# Designing a nanobody against a Microcoleus four-helix bundle protein

Target: MSHREQYIWQRGIYLCQLCYELTKSFHPSELYGITSQIRCASVSIPANIAEGYGRVTRQEYIRYLRIALGSLRELDTHLVISEKVGFAAL

Starting nanobody (VHH): QVQLVESGGGLVRPGGSLRLSCAASGSISSFLALGWYRQAPGKQRELVARIINESTTKYADSVKGRFTISRDNAKNAVYLQMNSLKPEDTAVYYCNAFDIRSIDPDYWGQGTQVTVSS

A model of the two together, with the target as the first chain:
Amino acid sequence: MSHREQYIWQRGIYLCQLCYELTKSFHPSELYGITSQIRCASVSIPANIAEGYGRVTRQEYIRYLRIALGSLRELDTHLVISEKVGFAAL
Amino acid sequence: QVQLVESGGGLVRPGGSLRLSCAASGSISSFLALGWYRQAPGKQRELVARIINESTTKYADSVKGRFTISRDNAKNAVYLQMNSLKPEDTAVYYCNAFDIRSIDPDYWGQGTQVTVSS
Repeated sequence: MSHREQYIWQRGIYLCQLCYELTKSFHPSELYGITSQIRCASVSIPANIAEGYGRVTRQEYIRYLRIALGSLRELDTHLVISEKVGFAAL
Repeated sequence: QVQLVESGGGLVRPGGSLRLSCAASGSISSFLALGWYRQAPGKQRELVARIINESTTKYADSVKGRFTISRDNAKNAVYLQMNSLKPEDTAVYYCNAFDIRSIDPDYWGQGTQVTVSS
């Protein structure tokens, strides 16, 4: 339903906020490294949800949700890497 | 199906301290964010403190310098140390967890009442 789709987008926006908050504490040398990659992947999630919401067919909508899920998996990987390497702990 | 249960609330005089605890029924190590929100009667729920991963913290301006959030992955617990309490801190305090690997990413506790009064 439309409400659930709006909720998913809203939580995607919140995820972006968390990722930007997290990466503000990263060392400046990572600005164009892991910081950029985390922020880019995080922004792609709500962007693709919104793109899919505007599509005419359900098949197209689902396709964009799958793209958003791919970005989520990429983001999760970046977050794990940042934790294991310790980019936030300077 | 992680459940969050808050404890440590109560009645305290202005200037006093309380420590809130949030016990999780499962591992908290994978949650992106853990936090405390509060809701006073007739007001919207507001962020009090949040910790992202194990390092990045954010506090509401009204509690900076007085409140400290921490997490203990071994005990599956999140804490809020509340010092120099004021009457305006009176609210129901809720524990929240955000898990990007869950279909519904938000987990909420039932809340614990904190009352700061003479």

The site is a helical face of the target. L15, L18, L22, L72, L75 and L79 form a hydrophobic patch, bordered by Y7, R11, Y14, E21, S25 and D76, with a loop from F87 to L90 at one edge. Residues are numbered sequentially along each chain, not by an antibody scheme.

All structures and binding changes here are computed, not measured. Each variant is compared with the parent sequence, the best design up to that point.

## CDR1 and CDR2 along the leucine patch

L32V, in CDR1, is predicted to destabilize the complex. Valine still reaches target L18 and L79, as leucine does, so the contacts alone do not explain the loss. The shorter side chain may fit less snugly.

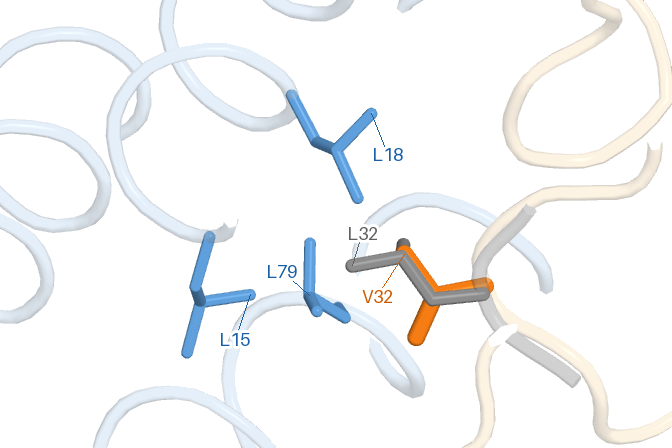
L32V near target L15, L18 and L79, with the old side chain gray, the new one orange and target residues blue. Throughout, dashed lines are the polar contacts of just the one model drawn; the text follows the consensus of the predictions, so the two can differ.

With A33I+T56I, predicted affinity falls sharply, and no reliable binding mode emerges. In the parent, binder A33 lies against target L18, while binder T56 touches L22 and hydrogen-bonds to S25. Crowding at 33 and loss of the hydroxyl at 56 are both possible causes.

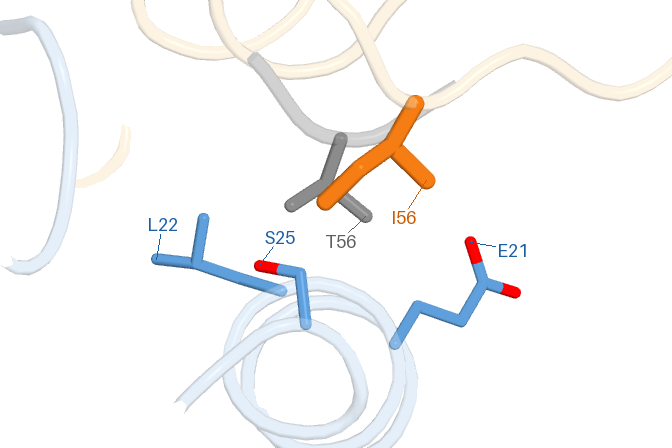
T56I with target E21, L22 and S25.

T56R, in CDR2, lowers predicted affinity. Arginine gives up threonine's contacts with target L22 and S25, instead hydrogen-bonding to the E21 backbone and lying along E21 and K24. Placing its positive charge beside K24 may add to the cost.

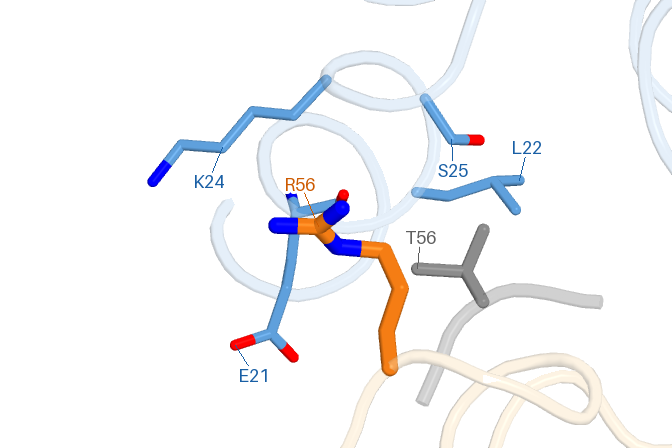
T56R with target E21, L22, K24 and S25.

L32R+E54L is predicted to destabilize the complex. Binder L54 reaches target A89 and L90 and removes a negative charge near target E83, but R32 keeps no steady contact where leucine met L18 and L79. The nanobody shifts, losing its A33 contact with L18 and its Y37 hydrogen bond to Y14. A charge facing the leucines is a plausible cause, though neither mutation is isolated.

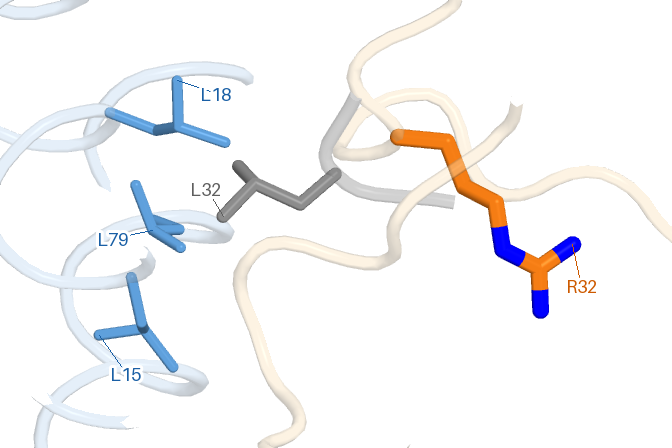
L32R with target L15, L18 and L79.

## CDR3 and CDR2 around target R11 and Y14

Predicted affinity falls with D106N, in CDR3. The aspartate forms a salt bridge with target R11 and a hydrogen bond with Y7, whereas asparagine only grazes them. Since the two side chains are similar in shape, the negative charge appears to matter.

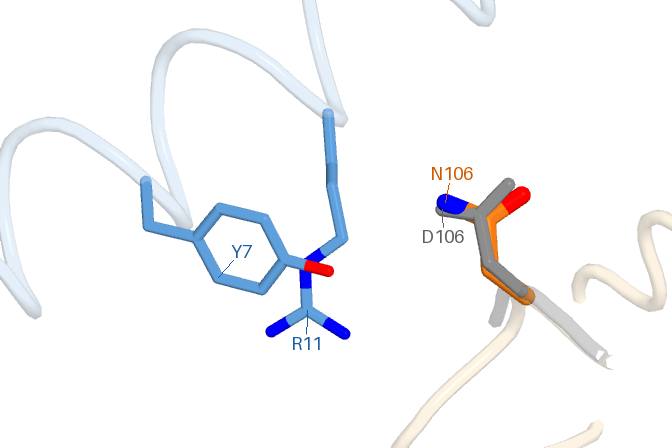
D106N with target Y7 and R11.

F98L+P105A also lowers predicted affinity. Binder F98 spans target Y14, L15 and L18, but leucine keeps only Y14, and A105 loses proline's packing against R11. New contacts from binder I100 and I103 apparently do not make up for the smaller side chains, whose separate effects are unknown.

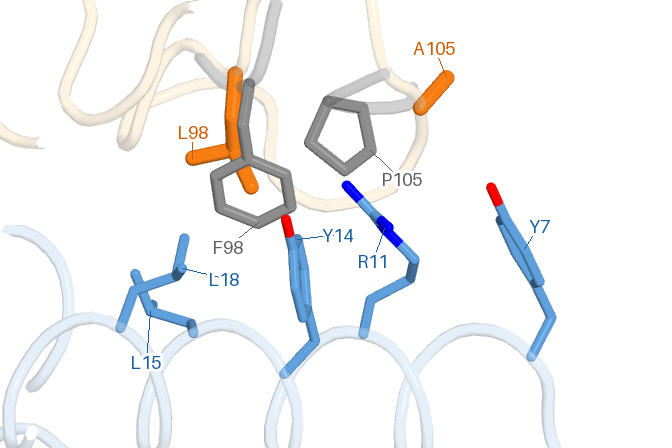
F98L and P105A with target Y7, R11, Y14, L15 and L18.

R50L+I52V, in CDR2, is predicted to destabilize the complex severely, leaving no dependable pose. The parent's R50 hydrogen-bonds to target Y14, rests against L18 and forms a salt bridge with E21, while its I52 covers L18, E21 and L22. Leucine can make neither polar interaction and valine has less reach, so either could contribute.

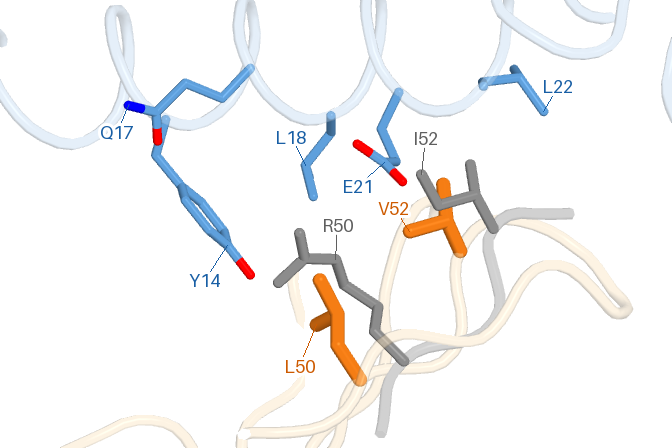
R50L and I52V with target Y14, Q17, L18, E21 and L22.

## CDR2 and the target loop

N53D is predicted to stabilize the complex. Asparagine only brushes target L22 and E83, whereas aspartate sits against A89 and hydrogen-bonds to its backbone. A carboxylate is a good acceptor for a backbone NH, and this attachment to the loop seems to outweigh the loss of binder Y37's bond to Y14 and I52's contact with E21. N53D joins the parent sequence.

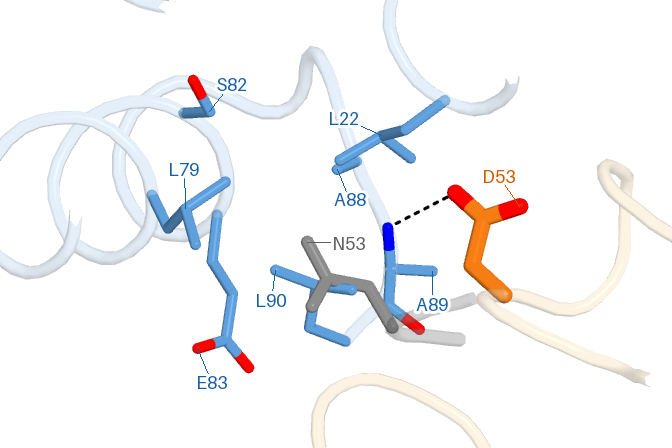
N53D with target L22, E83, A88, A89 and L90.

Predicted affinity rises with E54P+S55R. Binder E54 has no steady partner and S55 scarcely reaches target S25. In their place, P54 rests against A89 and R55 hydrogen-bonds to the backbones of S25 and F87, while framework N73 gains a bond to the L90 backbone. Proline may stiffen the turn and arginine suits exposed carbonyls, but the gain belongs to the pair. Both are carried forward.

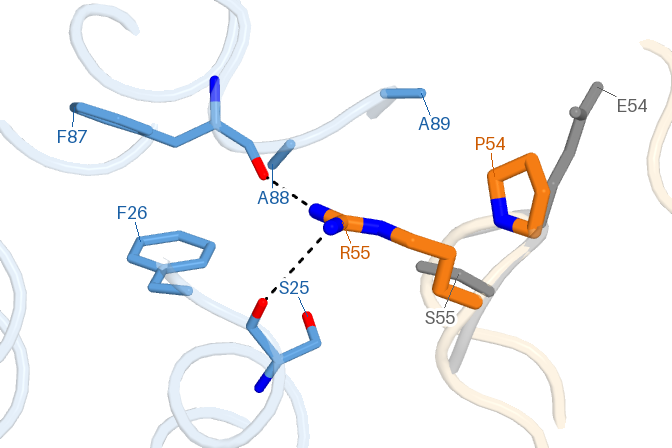
E54P and S55R with target S25, F26, F87, A88 and A89.

D53G lowers predicted affinity. Glycine loses both the packing and the hydrogen bond at target A89, and binder R55 loses its bonds to S25 and F87, despite some new contacts nearby. This suggests that the aspartate also helps position the rest of the turn.

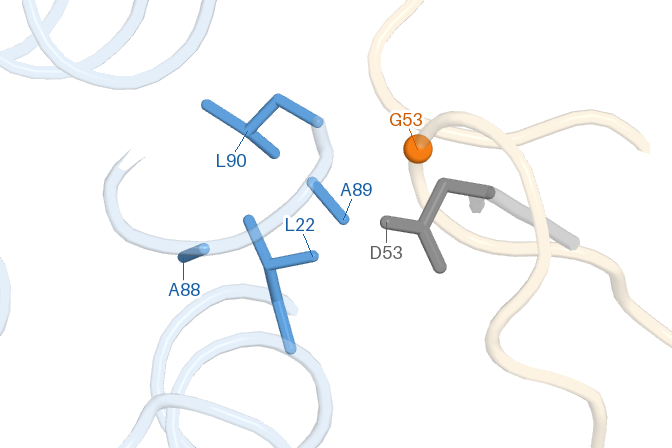
D53G with target L22, A88, A89 and L90.

## CDR3 between the leucines and target R11

I100R brings a large fall in predicted affinity, and the nanobody has no well-defined placement. The parent's isoleucine nestles against target L15, L72 and D76. Although D76 could in principle pair with an arginine, the surroundings are mostly hydrophobic and probably bury a charge poorly.

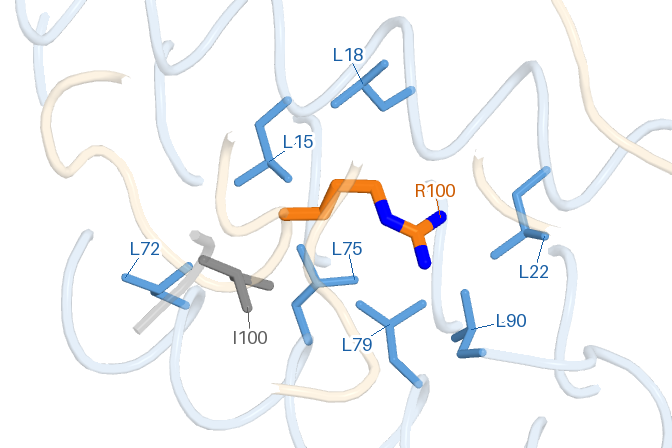
I100R laid onto the parent's pose, with target L15, L18, L72, L75 and L79.

D106Y is predicted to destabilize the complex. Tyrosine lies against target R11 and Y14 but gives up the R11 salt bridge and the Y7 hydrogen bond, and binder I100 loses L72. As with asparagine, a neutral side chain seems a poor substitute for the carboxylate.

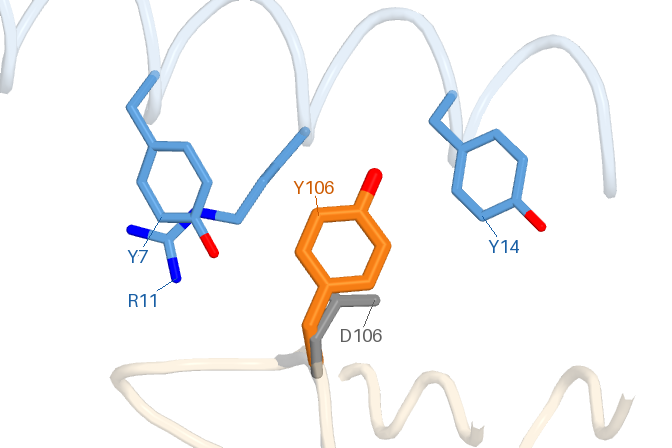
D106Y with target Y7, R11 and Y14.

For I100N, predicted affinity falls steeply, again without a reliable pose. Asparagine is uncharged and close to isoleucine in size, yet it too fails to replace the packing at target L15, L72 and D76. Together with I100R, this points to a need for a nonpolar side chain.

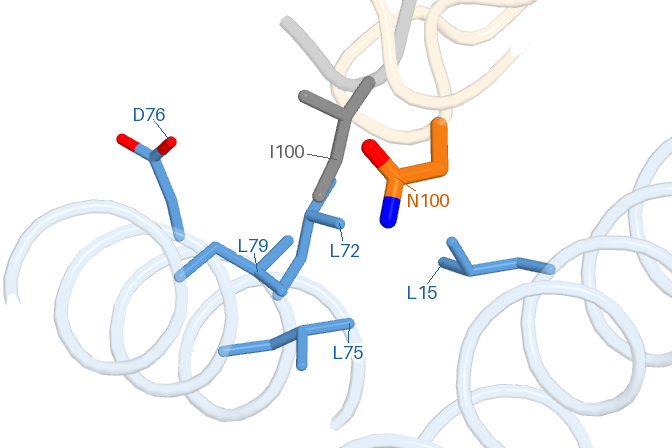
I100N laid onto the parent's pose, with target L15, L72, L75, D76 and L79.

P105I raises predicted affinity. Proline's packing against target R11 gives way to hydrogen bonds to R11 from the binder backbone at both 105 and 103. Binder I103 also reaches L72 and D106 settles against R11, while D104 and D106 lose their bonds to Y7. Replacing proline may let the loop close around the arginine, although alanine here, combined with F98L, gave no predicted gain. P105I enters the parent sequence.

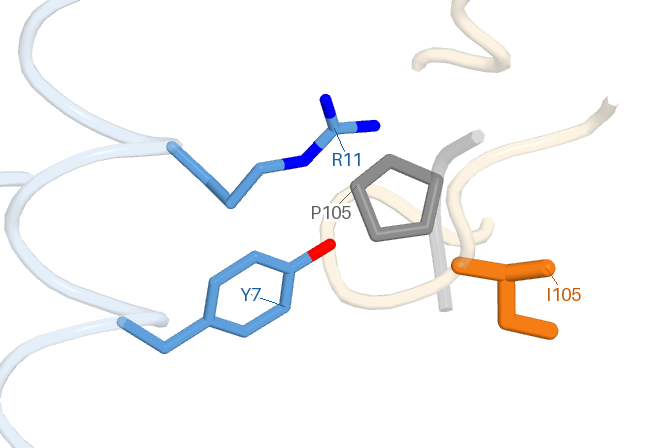
P105I with target Y7 and R11.

## Target L18, L22 and Y7

I52V leaves predicted affinity essentially unchanged, and the parent keeps isoleucine. Valine holds target L22 but loses L18, and binder N73 loses its bond to L90. New contacts from binder L32 to L79 and D53 to L22 may compensate. This makes R50L the likelier cause of the loss with R50L+I52V, though the parent has since changed.

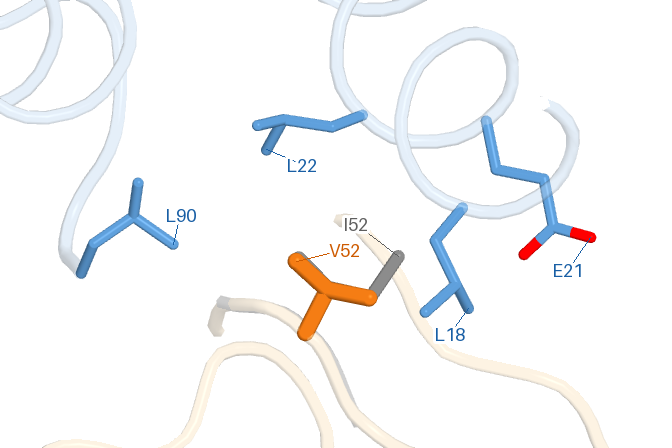
I52V with target L18, E21, L22 and L90.

D104S makes little difference to the complex's predicted stability and is not adopted. Both side chains only skim target Y7 and I8, which fits a peripheral role. The salt bridge from binder R101 to target D76 also disappears at no evident cost.

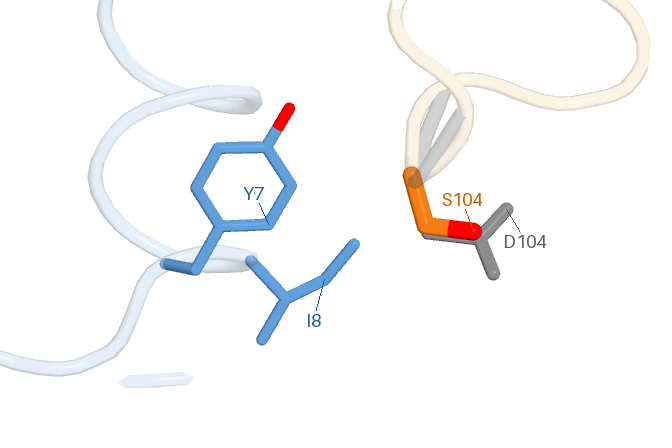
D104S with target Y7 and I8.

## CDR3 and CDR1 across the helical face

F98M+I103A is predicted to destabilize the complex strongly. Methionine keeps target Y14 and L15 but loses the ring's contacts with R11 and L18. A103 loses both the L72 contact and the backbone bond to R11, and binder I105 and D106 also loosen their hold on R11. The two large side chains may support this arrangement, but their contributions cannot be separated.

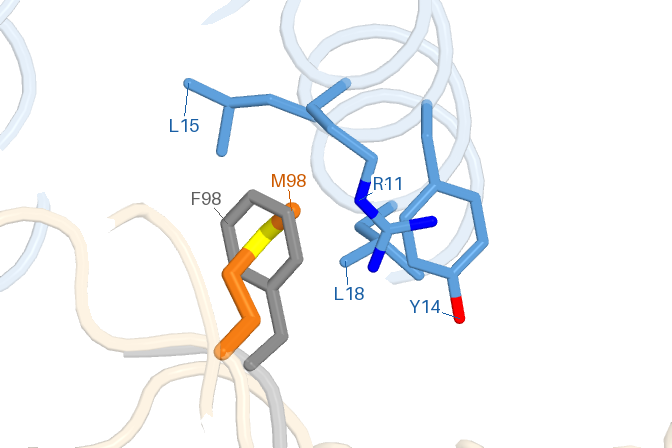
F98M with target R11, Y14, L15 and L18.

With L32K, predicted affinity falls markedly. Leucine rests against target L18, whereas lysine finds no stable partner, and the bonds from binder N73 to L90 and I105 to R11 are lost. Like arginine before it, lysine seems ill suited to the leucine patch, and here the mutation is isolated.

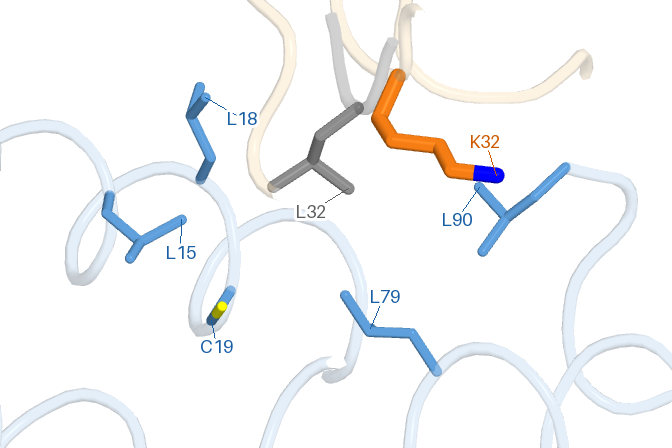
L32K with target L15, L18, C19, L79 and L90.

R101P+I105Y causes a large drop in predicted affinity. Binder P101 trades the salt bridge with target D76 for contact with L72, while Y105 loses the backbone bond to R11 and merely grazes Y7. Binder D104 gains a salt bridge with R4, but R50 loses its bond to Y14. Either mutation could distort CDR3, and D104S suggests that losing the D76 bridge is not enough to explain the drop.

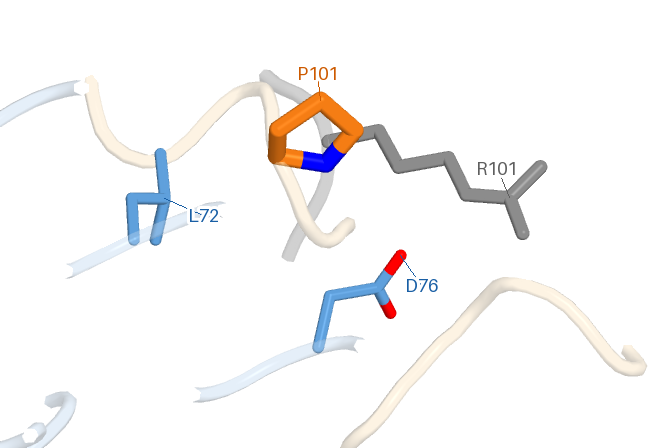
R101P with target L72 and D76.

## The whole interface

The best design is N53D+E54P+S55R+P105I. Its interface is confidently modelled, and its predicted affinity is far above that of the starting nanobody.

Final sequence: QVQLVESGGGLVRPGGSLRLSCAASGSISSFLALGWYRQAPGKQRELVARIIDPRTTKYADSVKGRFTISRDNAKNAVYLQMNSLKPEDTAVYYCNAFDIRSIDIDYWGQGTQVTVSS

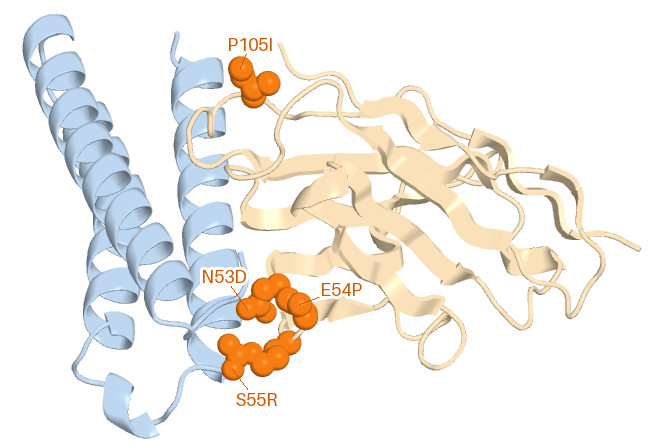
The final complex, with the target pale blue, the binder pale orange and side chains that differ from the start as orange spheres.

The predictions favor a nonpolar center on the binder: leucine at 32 against target L18, and isoleucine at 100 among L15, L72, L75 and L79. Binder F98 spans R11, Y14, L15 and L18, and I103 reaches L72, though these two were changed only in pairs. Position 52 accepts isoleucine or valine, and 104 accepts aspartate or serine.

Around that center, the predictions favor well-matched polar partners. Target R11 takes a carboxylate from binder D106 and backbone hydrogen bonds from I103 and I105. Target Y14 and E21 pair with binder R50. The target loop is held by aspartate at 53 and the proline and arginine pair at 54 and 55, with help from framework N73.

They disfavor a shorter or positively charged side chain at binder position 32, a polar or charged one at 100, a neutral one at 106, glycine at 53, and arginine at 56 beside target K24.